# Designing a minibinder against a bacterial TfoX family protein

The target was a bacterial TfoX family protein: MLTPEAVERLLATLNAARPVASRKMFGGVGLYCDGAFFGVIDDDLLYLKSDAETDPTYDGEDAAPWVLPQGPMPYRQIVPAILADSEKLGERIDMAVEIWRRKNAKKKPRQGK

The starting binder was: SELEKLVEILLKIVSKDAESVEKKPDGTYEFKFKKGDKVAIIKLISATTYEKYENGKFIKRYEGDNSSITEILEDIMDFLK

Backbone model:
Amino acid sequence: MLTPEAVERLLATLNAARPVASRKMFGGVGLYCDGAFFGVIDDDLLYLKSDAETDPTYDGEDAAPWVLPQGPMPYRQIVPAILADSEKLGERIDMAVEIWRRKNAKKKPRQGK
Amino acid sequence: SELEKLVEILLKIVSKDAESVEKKPDGTYEFKFKKGDKVAIIKLISATTYEKYENGKFIKRYEGDNSSITEILEDIMDFLK
């Protein structure tokens, strides 16, 4: 479920940290930065992509995973303390975008033409 | 079957976003998505194997040991951006 006002506030908060585009999808909102799908808004909560390198940071703040009917997805809640800190939120967006880039663009040796 | 279970789960998540879903004579399923002039097909071959097509062109084949649902959803999210 999405509350329009809550979504608007989350998007404003995100855009204060990084340029973020959004699209409604899967009953929530998909989030993009620099062409990378980095997160979602679902049930008025913000979740960002996470992997084995970033999971320990989220575990340290008990950030809940984004859960779908089939189970947890590799996305973690941005807890209120991080939402309130635009510099840290920007760092979390950067972390999520880098995960997308590693997965979707095999880094080639210098000469990948 | 495990493929049918995957299809049921995926439908619950993406039914409002998919243009269509078709069960093919060979037992595979095709989930079609549109964005403007672009069309993506996610072809489910088994619970662990799917292919992605864009505008009729083969893009990738995924073969895994576990459920492919996370990978499918991310491919759909990337297409719909």

All structures and binding effects described here were predicted by computation, and none was measured in an experiment.

Design 1. Variant M77L showed a large predicted loss in affinity against the starting binder, the initial reference. In the binder's second helix, Met77 had rested against target Met25, Phe26, Phe37 and Trp66, with its backbone hydrogen-bonded to Tyr32. Leucine gave no reliable binding arrangement, suggesting that being hydrophobic was not enough to suit this patch.

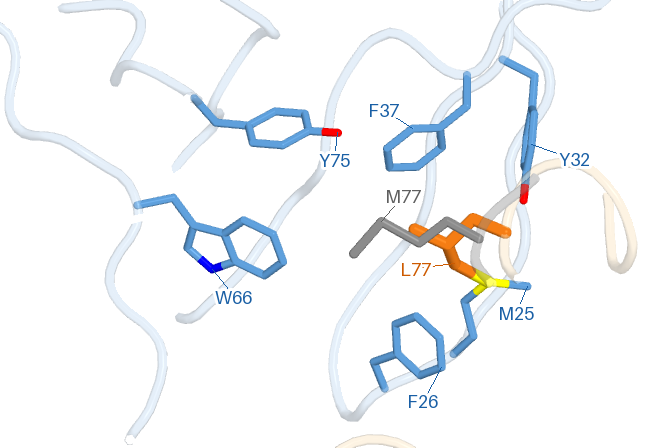
M77L beside target Met25, Phe26, Phe37 and Trp66, with the old side chain gray, the new one orange and target residues blue. Here and below, any dashes link polar atoms that lie close in one sampled model; a bond that most other predictions lack is treated as absent in the text.

Design 2. In this binder, D78E left predicted binding about the same. Asp78, in the second helix, had hydrogen-bonded to target Trp100. The longer glutamate kept that bond and also lay against the tryptophan, without evident benefit.

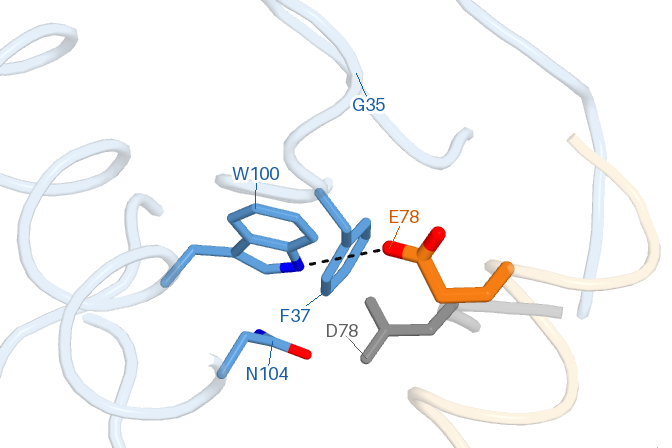
D78E near target Trp100 and Asn104.

Design 3. The bottom line on E74W with D78I was essentially unaffected binding in the model. Second-helix Glu74 had formed salt bridges with target Lys49 and Lys103 and a hydrogen bond with Tyr75. The binder now sat differently, with its Trp74 against target Arg23, Met25, Gly30, Tyr32 and Phe37, while its Ile78 only grazed Arg23. New packing may have offset the lost polar bonds.

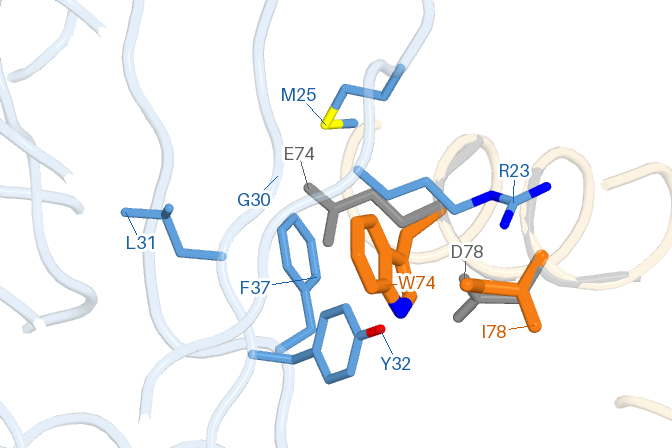
E74W and D78I near target Arg23, Met25, Tyr32 and Phe37, with the old binder laid onto the new pose.

Design 4. Taken together, D78E and K81R gave a variant expected to bind about as tightly as the reference. Like the binder's terminal Lys81, arginine touched target Tyr32 and hydrogen-bonded to the Gly35 backbone. It added packing on Gly35 and a backbone hydrogen bond to target Arg23, but binder Glu78 held no steady contact, so the effects perhaps cancelled.

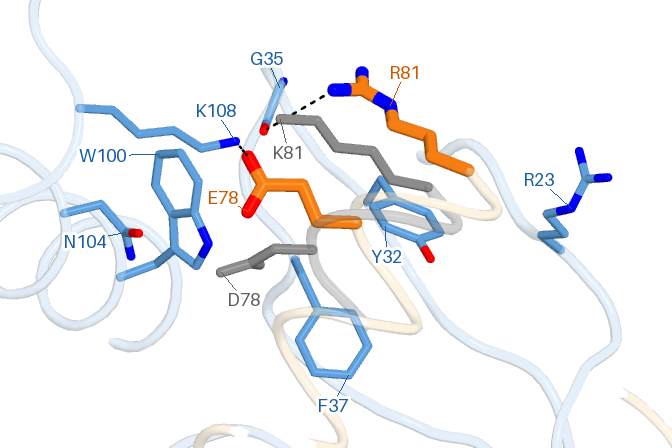
D78E and K81R near target Arg23, Tyr32, Gly35 and Trp100.

Design 5. When the binder took on M77Q, its predicted engagement with the target was severely impaired. No dependable pose emerged. Glutamine resembles methionine in size, but its polar amide probably suited the oily surface of target Met25, Phe26 and Phe37 poorly.

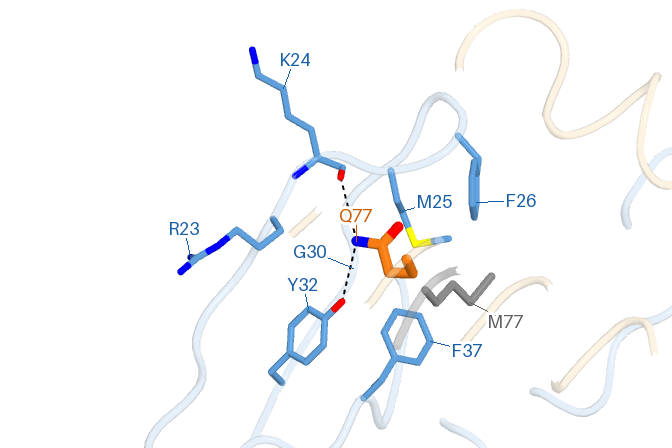
M77Q beside target Met25, Phe26, Tyr32 and Phe37.

Design 6. The variant carrying E74Y and I76E showed a large loss in computed affinity, and its placement was uncertain. Tyrosine gave up Glu74's salt bridges, while glutamate put a charge where second-helix Ile76 had touched target Phe26. Either mutation could have been responsible.

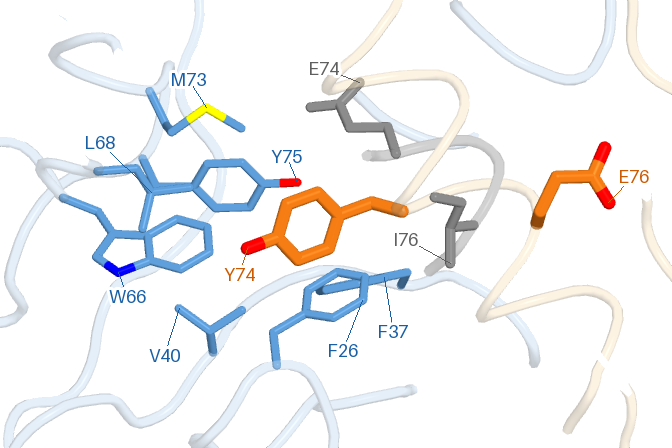
E74Y and I76E laid onto the reference pose, near target Phe26, Phe37 and Tyr75.

Design 7. In this binder, I69S sharply reduced predicted binding and left no trustworthy pose. Ile69, in the second helix, had leaned on target Gln70. Small, polar serine may have lost that packing or destabilized the helix, since the contact alone hardly explained so large an effect.

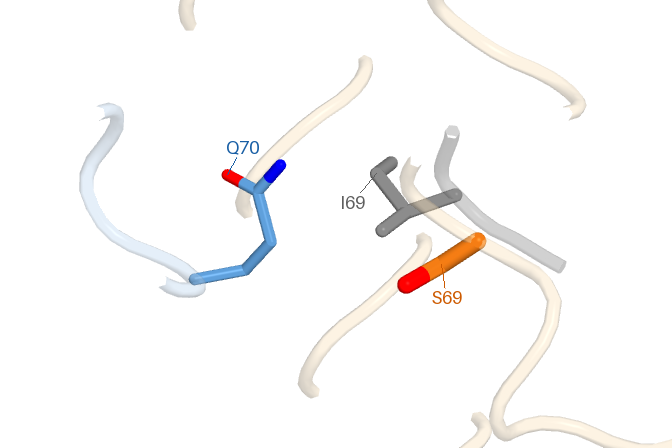
I69S laid onto the reference pose, beside target Gln70.

Design 8. The verdict on T70F was poorer predicted binding. Second-helix Thr70 had fitted against Met73 and Pro74 in a target loop. The variant could not be placed with confidence, possibly because the aromatic ring was too bulky there.

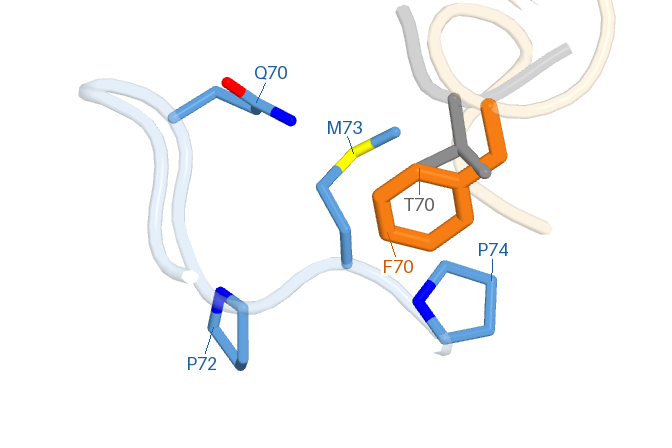
T70F near target Gln70, Met73 and Pro74.

Design 9. As a pair, I69S and E74R were expected to make binding far weaker than in the reference. No clear pose was found. Arginine would bring positive charge toward target Lys49 and Lys103, but I69S had been very damaging alone, so the cost of reversing the charge remained unknown.

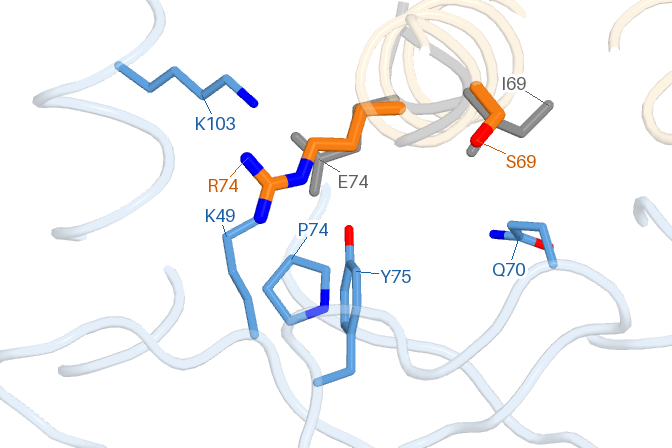
I69S and E74R laid onto the reference pose, near target Lys49, Gln70 and Lys103.

Design 10. When the binder took on M77F, its modelled engagement was preserved. Phenylalanine retained the contacts with target Met25, Phe26 and Phe37 and the backbone bond to Tyr32. It no longer reached Trp66, and binder Leu73 lost contact with target Phe26. The patch apparently tolerated a flat, nonpolar ring.

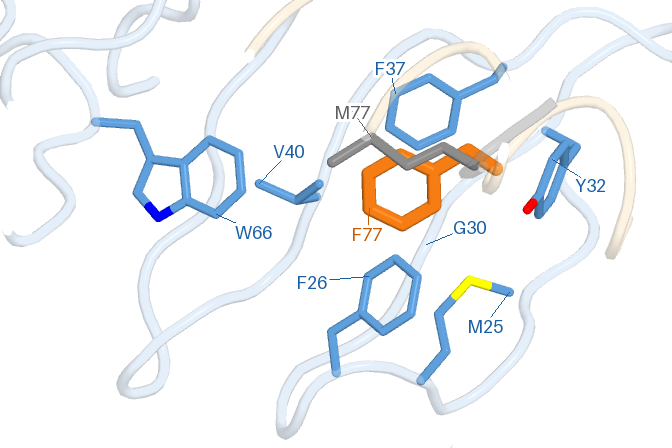
M77F beside target Met25, Phe26, Tyr32 and Phe37.

Design 11. The variant combining M77E and L80I showed a large predicted loss in affinity, with no credible pose. Leu80, at the end of the second helix, had only brushed target Arg23, Met25 and Tyr32. A charge at binder position 77, facing the hydrophobic patch, seemed the likelier cause, though the mutations were not separated.

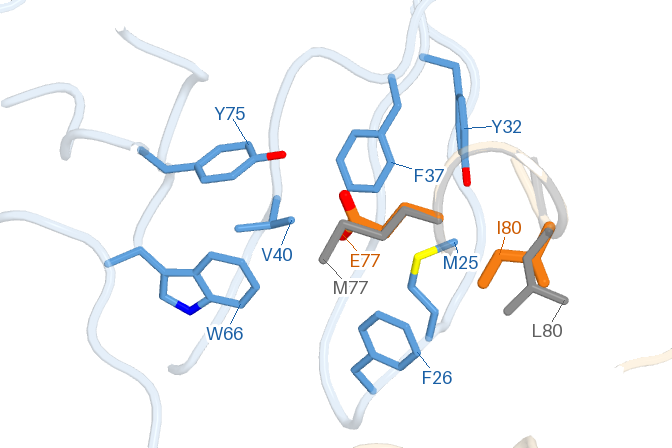
M77E and L80I laid onto the reference pose, near target Met25, Phe26, Tyr32 and Phe37.

Design 12. In this binder, I13L with L80F boosted predicted binding, and the pair became the reference. In the first helix, residue 13 shifted its contact from target Phe26 to Leu68. Binder Phe80 lay against target Arg23 and Met25 and made a backbone hydrogen bond to Arg23. Aromatic rings pair well with arginine and methionine, which may have helped, but neither mutation was tested alone here. Nearby contacts also changed: binder Glu74 reached target Phe37, and binder Met77 traded target Trp66 for Gly30.

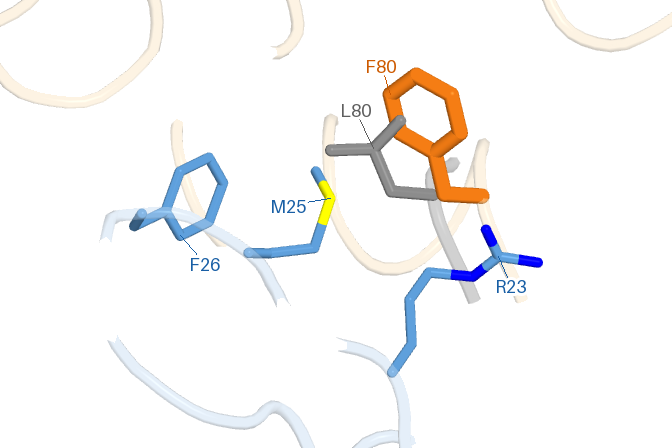
L80F beside target Arg23, Met25 and Phe26.

Design 13. The bottom line on M77A was greatly improved predicted binding, and it joined the reference. Alanine still touched target Phe26 and Phe37 and kept the backbone bond to Tyr32. Its other packing disappeared, and binder Phe80 lost its bond to target Arg23 and its contact with Met25, so the contacts did not explain the gain. Perhaps a small, helix-favoring residue let the helix settle comfortably in a site that accommodated flexible methionine or flat phenylalanine, but not leucine's forked tip or polar groups.

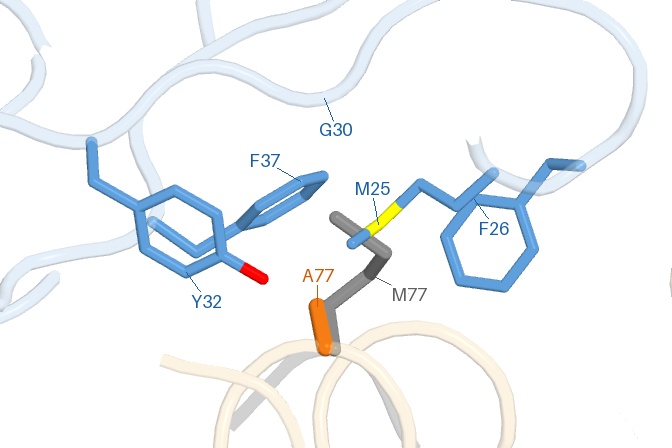
M77A beside target Met25, Phe26, Tyr32 and Phe37.

Design 14. Taken together, I69S and E74D gave a variant expected to bind far less tightly than the reference. Its pose was unresolved. Binder Ile69 had been touching target Gln70 and Met73, and its loss could again have sufficed, although the shorter aspartate may also have struggled to reach the target lysines.

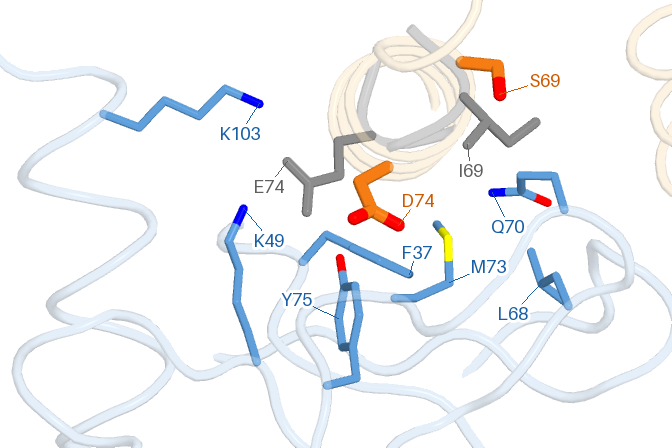
I69S and E74D laid onto the reference pose, near target Lys49, Gln70, Met73 and Lys103.

Design 15. When the binder took on D17F, its predicted engagement was impaired. First-helix Asp17 had touched target Met25 and hydrogen-bonded to the Phe26 backbone. Phenylalanine packed against both residues but could not make that bond, which probably mattered more. Elsewhere, binder Leu13 and Phe80 gained contacts, while binder Lys35 approached the like-charged target Arg23.

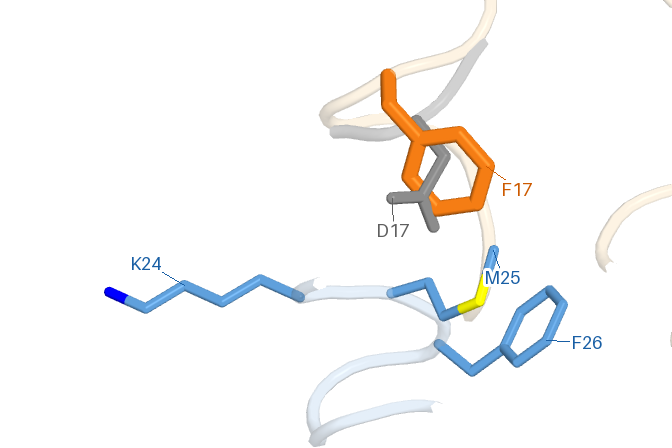
D17F near target Lys24, Met25 and Phe26.

Design 16. Variant T70I showed no appreciable change in computed affinity. Isoleucine kept the contacts with target Met73 and Pro74 and added Tyr75. Branched like threonine, it apparently fitted where phenylalanine had not, but the reference kept Thr70.

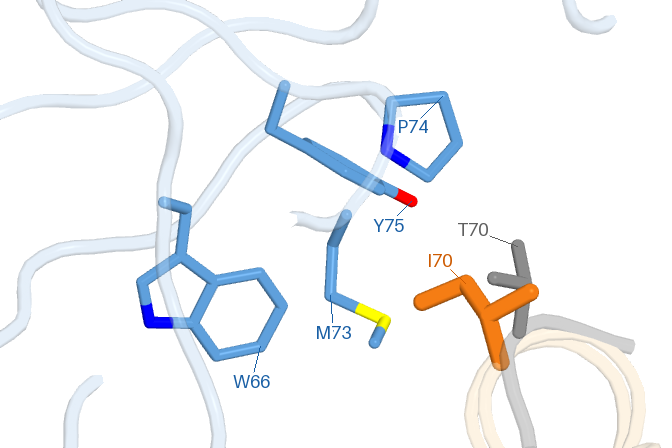
T70I beside target Met73, Pro74 and Tyr75.

Design 17. In this binder, L13I boosted predicted binding and was kept. Leucine had touched only target Leu68, whereas the restored isoleucine spanned Phe26, Leu68 and Pro69, probably a better match of shape. This suggested that L80F had driven the gain in design 12, although position 77 had changed in between.

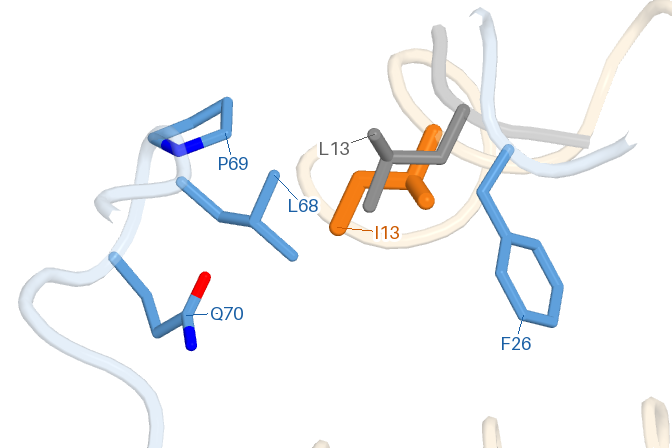
L13I beside target Phe26, Leu68 and Pro69.

The best design overall carried M77A and L80F, had a confidently modelled interface, and was predicted to bind far better than the start: SELEKLVEILLKIVSKDAESVEKKPDGTYEFKFKKGDKVAIIKLISATTYEKYENGKFIKRYEGDNSSITEILEDIADFFK

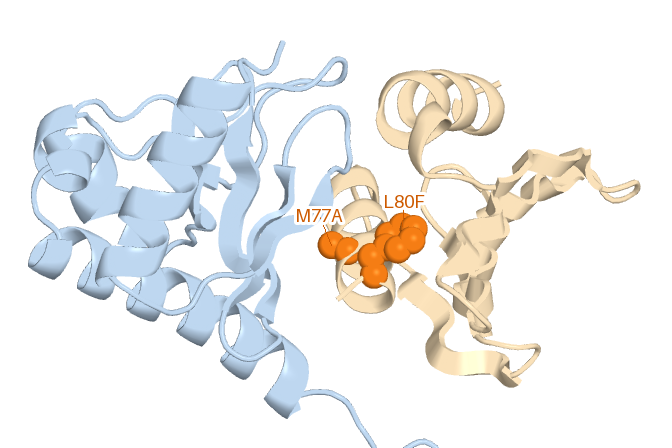
The final complex, with the target pale blue, the binder pale orange and the side chains from M77A and L80F as orange spheres.

The predictions favored a binder that surrounded target Phe26 with nonpolar side chains: Ile13, Val14, Leu73, Ile76 and Ala77. Small alanine did best at position 77, isoleucine outperformed leucine at 13, and an aromatic ring at 80, against target Arg23, probably helped. Along the target loop from Gln70 to Pro74, they favored the binder's Ile69 and a modest, branched residue at binder position 70.

Polar contacts completed the interface. Binder Asp17 bonded to the target's Phe26 backbone, binder Glu71 and Glu74 paired with target lysines, and binder Asp78 bonded to target Trp100, although the need for those two glutamates was never isolated. The predictions argued against leucine or polar residues at binder position 77, serine at 69, phenylalanine at 17 or 70, and possibly a charge at 76. Extra contacts alone were a poor guide to predicted affinity.